The target is a bacterial Ig-like domain-containing protein.

Target sequence: MDPDGNPYKVYVNVCAEFNADGSLVPLSFVWEDGTRYTIDRVTDVRLAASLKAGGIGMRYTCRVRGRLTYLFLDDNRWFMERKGV

Starting antibody Fv, numbered sequentially along each chain: VH: QVQLVQSGAEVKKPGSSVKVSCKASGGSFSNYAISWVRQAPGQGLEWMGGIIPYYGVTNYAQKFQGRVTITADESTSTAYMELSSLRSEDTAVYYCAREADTDDDEFFVEVGQFGIWGQGTTVTVSS VL: QSALTQPASVSASPGQSITISCTGTSSDDLDGGYVSWYQQHPGKAPKLLIFDDNKRPSGVSHRFSGSKSGNTASLTISGLQAEDEADYYCSSLGSNDKVVFGTGTKVTVL

Here is the predicted structure of the unmutated complex.
């Protein structure tokens, strides 16, 4: 749920692995309908702007159920961008 | 019904550049990936790269990295592909294609399956 | 980047069924993504026949079916008709998020 009223920004719960070598790997997220999605692989990580949700953070390009999606981490909060509203 | 209409045929000299346009009409543009696929005479389909206008993300085939630039203009629902340093081997029909509508509708991007194709643009590179 | 392997050509008589294979490589394995199939008549743009391994878009004949097992996808055309004479391509998203097309199969209707 977006506390700022932005219809494109969806905060999500993420299960992540914090490895002993200091790396952070997101493993799954829960969409606003309660469905948990397993992240099959992260294929890219970079600092990027979120064009619709606003802000800048680490963007994770994720393979999920054979398709792509993007997770953003900014200020210790995970969010995604909703397609259309 | 969404349609992709491409710019007209071009004849170019080696060493020059070409920029092909792909205008979407009759539907949403920014939420869908647009790819460029070319086909040399008598050859198969070759993916060049694509753009996801919503995220501003581009991805290029390694073969074309450094020579191809793909852009989008959301205000006109138009994608562009520019190929530089043209050679005779770049003679081909260039297609734009939009991702298939897979009914995964909230946050997925389908970048590997193409539901709608432009009519193609013939680019001929000769001296 | 390697292409997915398809037979170069397949021919059969009207009314028969044919199957076109599409095999990934070790580096572009089909098991991790969806396969799509395209029909292309001479001088025309490709047309999507099958997506998500086995789904048909609206307006595509039930004579076309797709399947995938392991690293091999298959397109089956049943009840072959003259209009099915075309080139057929498979496609998949590789492990590096880059699209790979198959080598193409020319179908000839005898």
């Amino acid at each position: 749920m977006d506390p700022d009223g932005n219809p494109y920004k969806v905060y999500v719960n993420v299960c992540a692995e914090f490895n002993a070598d200091g790396s952070l790997v997101p493993l799954s997220f829960v969409w606003e309908d309660g469905t948990r999605y397993t992240i099959d692989r992260v294929t890219d990580v970079r600092l990027a702007a979120s064009l619709k949700a606003g802000g800048i953070g680490m963007r994770y390009t994720c393979r999920v159920r054979g398709r792509l999606t993007y997770l953003f981490l900014d200020d210790n909060r995970w969010f995604m961008e909703r397609k259309g509203v | 019904q969404v349609q992709l209409v491409q710019s007209g045929a071009e004849v170019k000299k080696p060493g020059s550049s070409v920029k092909v346009s792909c205008k979407a009409s009759g539907g949403s543009f920014s939420n869908y990936a647009i790819s460029w696929v070319r086909q040399a005479p008598g050859q198969g389909l070759e993916w060049m790269g694509g753009i996801i206008p919503y995220y501003g993300v581009t991805n290029y085939a390694q073969k074309f990295q450094g020579r191809v630039t793909i852009t989008a203009d959301e205000s006109t629902s138009t994608a562009y592909m520019e190929l530089s340093s043209l050679r005779s081997e770049d003679t081909a029909v260039y297609y734009c294609a939009r991702e298939a509508d897979t009914d995964d509708d909230e946050f997925f991007v389908e970048v590997g399956q193409f539901g709608i194709w432009g009519q193609g643009t013939t680019v001929t590179v000769s001296s | 980047q390697s292409a997915l392997t398809q037979p170069a050509s397949v021919s059969a008589s009207p009314g028969q069924s044919i199957t076109i294979s599409c095999t990934g490589t070790s580096s572009d394995d089909l098991d991790g993504g969806y396969v799509s199939w395209y029909q292309q008549h001479p001088g025309k743009a490709p047309k999507l026949l099958i997506f998500d391994d086995n789904k048909r878009p609206s307006g595509v004949s039930h004579r076309f079916s797709g399947s995938k097992s392991g690293n091999t996808a298959s397109l089956t055309i049943s009840g072959l008709q003259a209009e099915d004479e075309a080139d057929y391509y498979c496609s998949s998203l590789g492990s590096n998020d880059k699209v790979v097309f198959g080598t193409g199969t020319k179908v000839t209707v005898l």

All structures and binding effects here are predicted, not measured, and may be mistaken.

Q: If built, would heavy-chain Val109Leu + Glu110Asn + light-chain Tyr34Lys beat the starting design at binding?

A: Most likely, yes, by prediction. Leu109 keeps the backbone hydrogen bond to target Leu68, and its longer side chain reaches target Leu68 and Tyr70. Asn110 trades a salt bridge with target Arg67 for a hydrogen bond, while Lys34 adds a backbone bond to target Gly66. This variant becomes the reference, the design that subsequent rounds modify and are compared with.

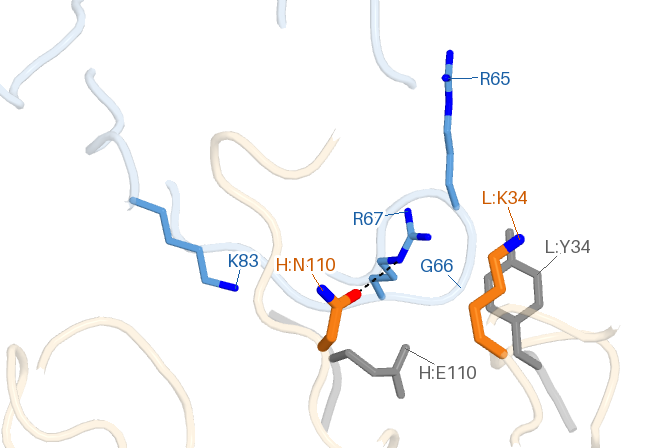
Light-chain Tyr34Lys and heavy-chain Glu110Asn near target Gly66 and Arg67, with old side chains gray, new ones orange and target residues blue. Each close-up shows one of several predicted models, with close polar atoms joined by dashes; the description keeps to bonds found in a majority of the models.

Q: Is predicted binding preserved, improved or reduced following heavy-chain Tyr55Trp + Glu106Val + Phe107Ala + light-chain Lys34Arg?

A: Reduced, so the reference stands. Phe107 nestles among target Phe29, Trp31, Tyr37, Thr69 and Met80, a largely hydrophobic pocket that alanine is probably too small to fill. Trp55 also loses contact with target Tyr70 and Phe72, and Arg34 puts positive charge beside target Arg67.

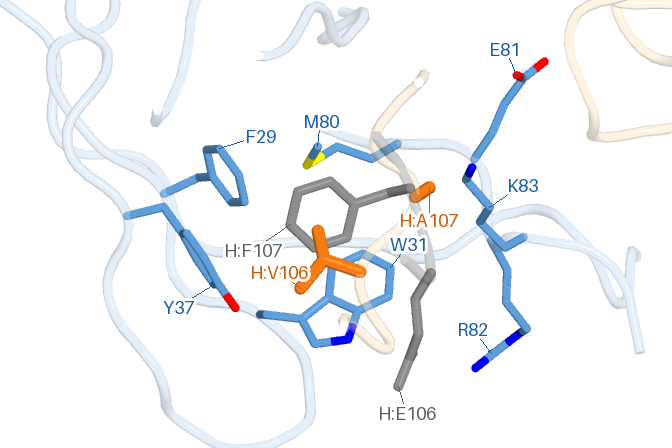
Heavy-chain Phe107Ala + Glu106Val near target Phe29, Trp31, Tyr37 and Met80.

Q: In the model, does heavy-chain Tyr32Asn + Glu99His + Phe107Asp tighten or loosen the complex?

A: It loosens it greatly and is dropped. Asp107 still touches target Trp31 but gives up most of the ring's packing, and a carboxylate probably suits this greasy pocket poorly. His99 also forfeits a salt bridge to target Lys83.

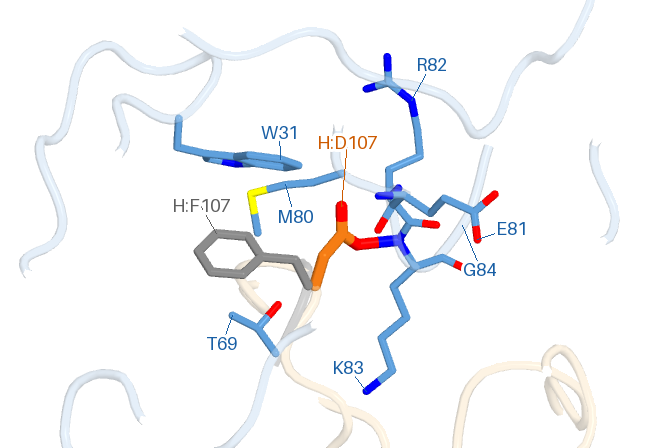
Heavy-chain Phe107Asp near target Trp31, Thr69 and Lys83.

Q: Would heavy-chain Tyr55His + Val57Phe + light-chain Gly33Leu + Asp97Ser be expected to outbind the reference?

A: Probably not; it would fall short, and the reference stays. Ser97 keeps a hydrogen bond to target Thr43 but loses the salt bridge to target Arg63, and His55 leaves target Tyr70 and Phe72. Phe57 picks up both of those rings, apparently without making up for the losses.

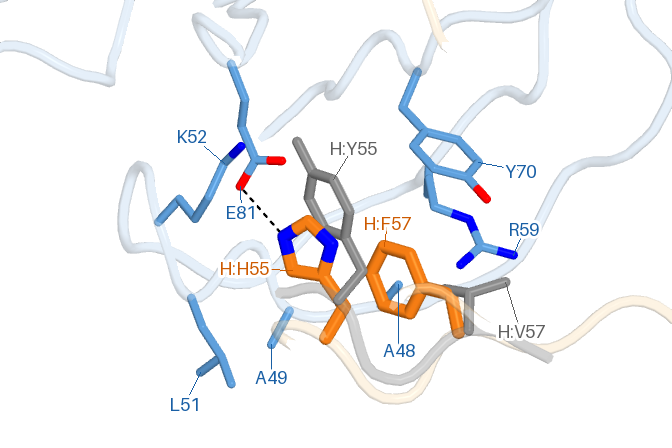
Heavy-chain Tyr55His + Val57Phe near target Arg59, Tyr70 and Glu81.

Q: Does heavy-chain Asn31Tyr + Asp105Phe + light-chain Leu93Ser + Gly94Gln preserve, improve or reduce computed binding?

A: It reduces it, and nothing is kept. Phe105 touches target Tyr37 at the cost of a salt bridge to target Lys83. Ser93 hydrogen-bonds to target Arg63 but lacks leucine's packing there and on target Leu68. These losses may outweigh Tyr31's added contact with target Gly84.

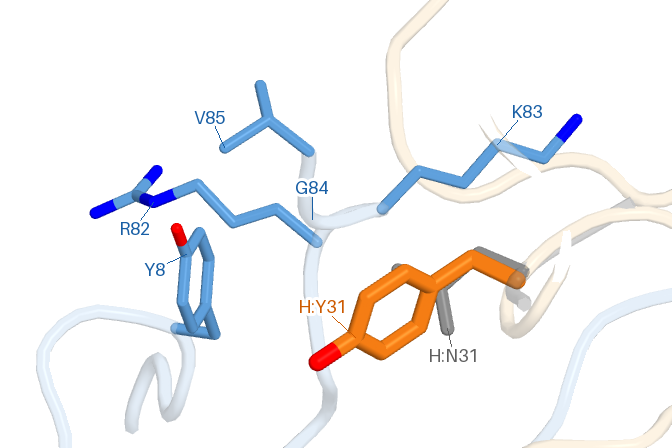
Heavy-chain Asn31Tyr near target Lys83 and Gly84.

Q: Is the modelled complex tighter or looser with heavy-chain Leu109Lys + light-chain Gly32Asp + Gly33Asn + Lys34Tyr?

A: Looser, so the reference holds. Lys109 retains leucine's contacts, but placing a charge against target Leu68 and Tyr70 may be costly. Asp32 and Tyr34 lose backbone bonds to target Arg63 and Gly66 respectively, although Asn33 gains a hydrogen bond to that arginine.

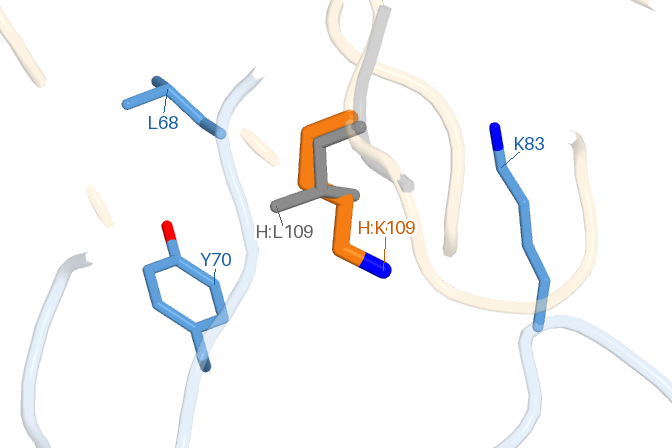
Heavy-chain Leu109Lys near target Leu68 and Tyr70.

Q: If made, would heavy-chain Glu106Gly + Phe108Leu + Leu109Val + light-chain Lys34Tyr bind better than the reference?

A: The prediction is yes, and it becomes the new reference. Gly106 gives up contact with target Trp31 but keeps the backbone bond to target Lys83, and removing the acid may relieve repulsion from target Glu32. Leu108 stays against target Val64 and Arg67, exchanging target Tyr37 for Thr69. The other two substitutions restore starting residues; no single change can take the credit.

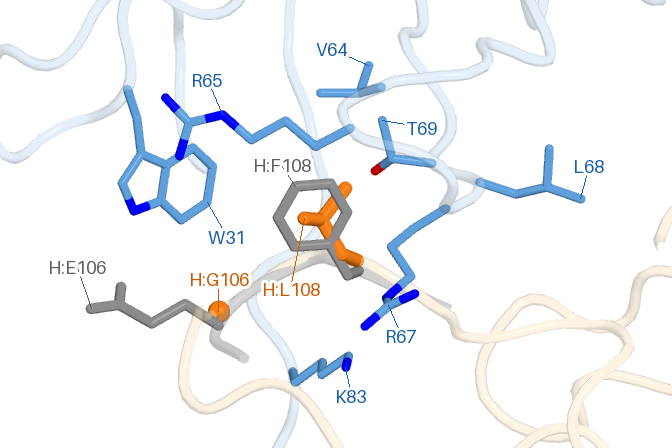
Heavy-chain Phe108Leu + Glu106Gly near target Trp31, Val64, Arg67 and Lys83.

Q: Is modelled binding preserved, improved or reduced after heavy-chain Gly106Ala + Phe107Pro + Leu108Ala + Val111Thr?

A: Reduced, and the set is discarded. Pro107 no longer reaches target Phe29 or Tyr37, though Ala106 now touches both. Ala108 loses target Val64, and Thr111 moves from target Leu68 to Arg67. The loop probably needs more hydrophobic bulk than these replacements supply.

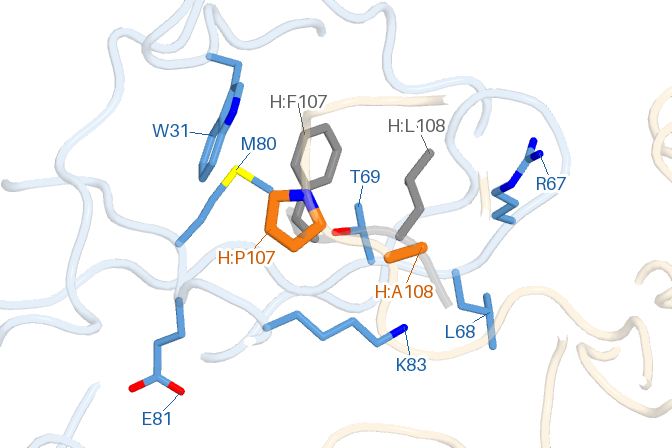
Heavy-chain Phe107Pro + Leu108Ala near target Trp31, Arg67 and Met80.

Q: Does heavy-chain Tyr55Met + Thr102Asp + Asp103Asn + light-chain Gly33Asn tighten or loosen the computed complex?

A: It tightens it, and this variant takes over as the reference. Flexible Met55 keeps contact with target Tyr70 and Glu81 and adds target Phe72. Asp102 and Asn103 let go of target Arg67, which pairs with heavy-chain Asp101 instead. Asn33 hydrogen-bonds to target Arg63, but it did so in round six too, so that bond alone does not ensure a gain.

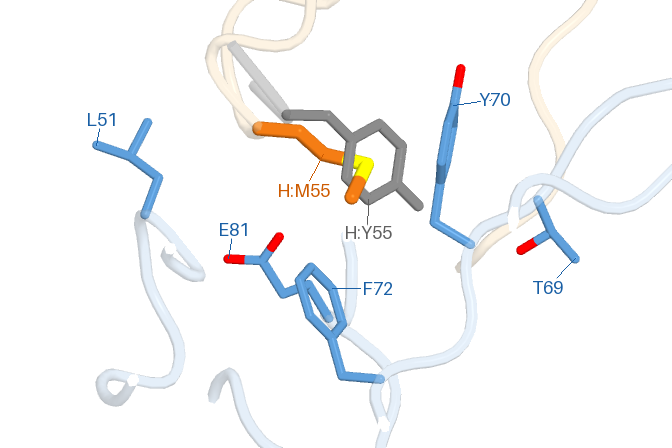
Heavy-chain Tyr55Met near target Tyr70, Phe72 and Glu81.

Q: Would heavy-chain Ile52Arg + Phe107Tyr + Val109His + light-chain Ser95Pro beat the reference at binding?

A: Probably not; it is predicted to fall far short and is set aside. Tyr107 keeps most pocket contacts and hydrogen-bonds to target Tyr37, His109 shifts its packing from target Leu68 to Lys83, and Arg52 remains against target Tyr70. These modest changes do not explain so large a drop, though added polarity at hydrophobic sites may contribute.

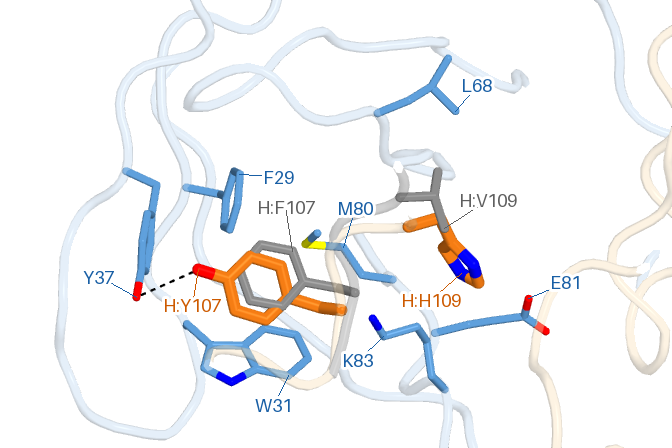
Heavy-chain Phe107Tyr + Val109His near target Trp31, Tyr37, Leu68 and Lys83.

Q: What happens to predicted binding with heavy-chain Asn31Trp + light-chain Asn33Gln + Tyr34Asp + Gly94Ala?

A: It is reduced, leaving the reference in place. Bulky Trp31 touches more of the target but loses the hydrogen bond to target Gly84, while Ala94 loses a backbone bond to target Arg63. Asp34 does gain a salt bridge to target Arg67. The antibody also shifts position, making the cause hard to locate.

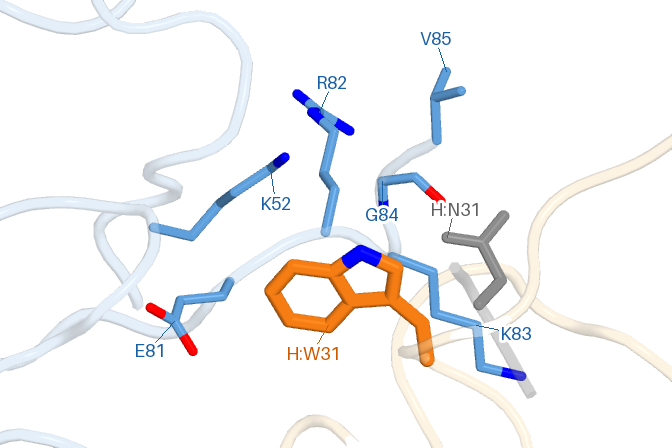
Heavy-chain Asn31Trp near target Lys52, Lys83 and Gly84.

Q: In the model, does heavy-chain Val57Thr + Phe107Leu + light-chain Asn33Pro + Ser95Arg tighten or loosen the complex?

A: It loosens it and is not carried forward. Leu107 keeps most pocket contacts but may fit the aromatic walls less well than a ring. Pro33 loses the hydrogen bond to target Arg63, Thr57 loses contact with target Arg59, and Arg95 makes a backbone bond to target Arg41 while bringing like charges together.

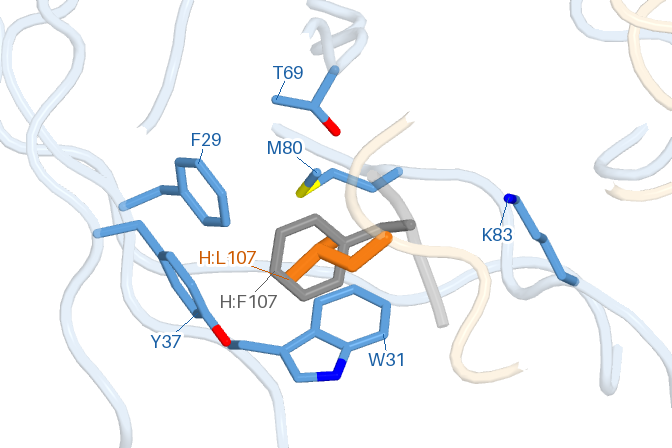
Heavy-chain Phe107Leu near target Phe29, Trp31, Tyr37 and Met80.

Q: If built, would heavy-chain Asn31Ser + Asp105Thr + Asn110Val outbind the reference?

A: Probably not; computed binding is far weaker, so the reference remains. Ser31 loses the hydrogen bond to target Gly84, and Thr105 cannot form the salt bridge to target Lys83. Val110 still touches target Arg67, but that arginine's bridge to heavy-chain Asp101 disappears. Losing these polar links together plausibly explains the drop.

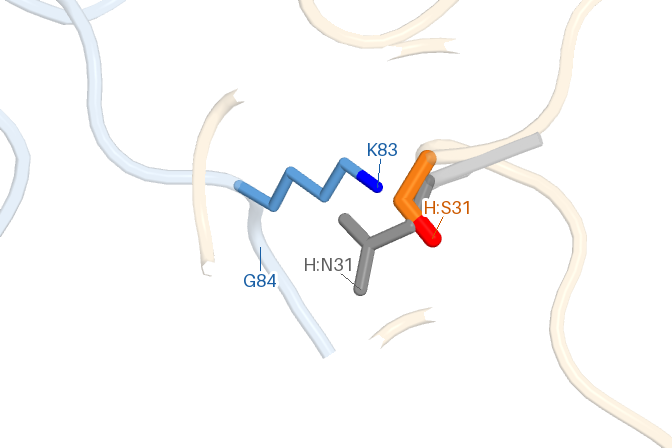
Heavy-chain Asn31Ser near target Lys83 and Gly84.

Q: Is expected binding preserved, improved or reduced following heavy-chain Tyr54Asp + Gly56Arg + Val111Ala + light-chain Asp97Tyr?

A: Sharply reduced, and the reference is unchanged. Asp54 lacks the ring that lay against target Glu81, Arg82 and Lys83, and Ala111 scarcely reaches target Leu68. Tyr97 loses both the hydrogen bond to target Thr43 and the salt bridge to target Arg63. Arg56, like the glycine before it, only grazes target Leu51.

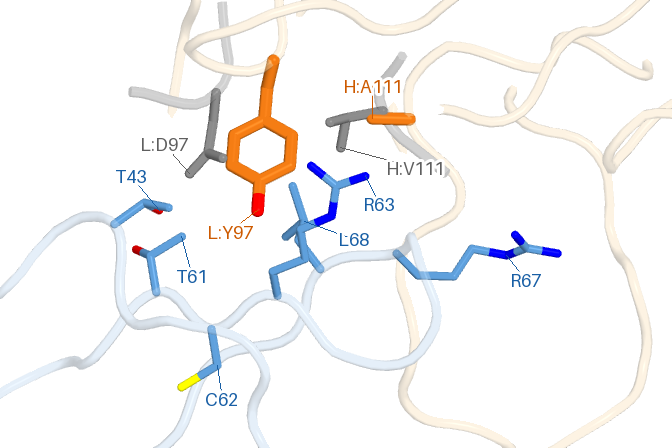
Light-chain Asp97Tyr and heavy-chain Val111Ala near target Thr43, Arg63 and Leu68.

Q: Does heavy-chain Asn31Tyr + Phe107Glu + light-chain Asp97Ser tighten or loosen the modelled complex?

A: It loosens it greatly and is rejected. The antibody cannot be placed reliably, so its new contacts are unknown. Judging from the reference, Glu107 would put charge in the hydrophobic pocket, and Ser97 would remove a salt bridge to target Arg63.

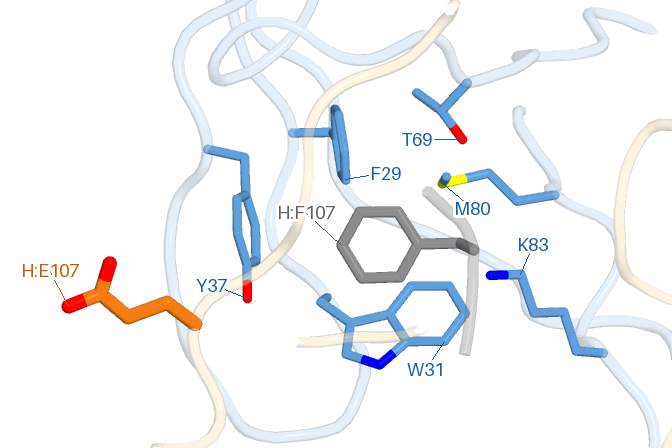
Heavy-chain Phe107Glu, overlaid on the reference pose, near target Phe29, Trp31, Tyr37 and Met80.

The best design comes from round nine and is predicted to bind far better than the start. It carries heavy-chain Tyr55Met + Thr102Asp + Asp103Asn + Glu106Gly + Phe108Leu + Glu110Asn + light-chain Gly33Asn.

Final sequence: VH: QVQLVQSGAEVKKPGSSVKVSCKASGGSFSNYAISWVRQAPGQGLEWMGGIIPYMGVTNYAQKFQGRVTITADESTSTAYMELSSLRSEDTAVYYCAREADDNDDGFLVNVGQFGIWGQGTTVTVSS VL: QSALTQPASVSASPGQSITISCTGTSSDDLDGNYVSWYQQHPGKAPKLLIFDDNKRPSGVSHRFSGSKSGNTASLTISGLQAEDEADYYCSSLGSNDKVVFGTGTKVTVL

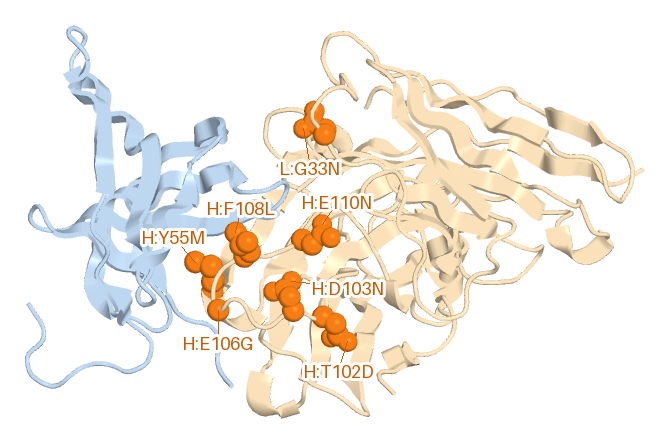
The final complex, with the target pale blue, the antibody pale orange and side chains that differ from the start as orange spheres.

Because substitutions always came in groups, preferences at single positions are inferences. The predictions favor a hydrophobic core in the third heavy-chain binding loop: Phe107 in the target's Phe29, Trp31, Tyr37 and Met80 pocket, Leu108 against target Val64, and Val109 and Val111 against target Leu68. Backbone hydrogen bonds from heavy-chain residues 106 to 109 secure this stretch. Nearby, heavy-chain Ile52, Met55 and Val57 cover target Tyr70, and heavy-chain Tyr54 lays its ring along target Glu81 to Lys83.

Around that core, the predictions favor acidic or polar partners for the target's basic residues: heavy-chain Asp105 for Lys83, heavy-chain Asp101 and light-chain Asp52 for Arg67, and light-chain Asp97 and Asn33 for Arg63. They also favor keeping heavy-chain Asn31, which bonds to target Gly84. They disfavor replacing heavy-chain Phe107, charging the core or trimming it to alanine, breaking salt bridges without a replacement, and placing like charges beside target Glu32, Arg41 or Arg67.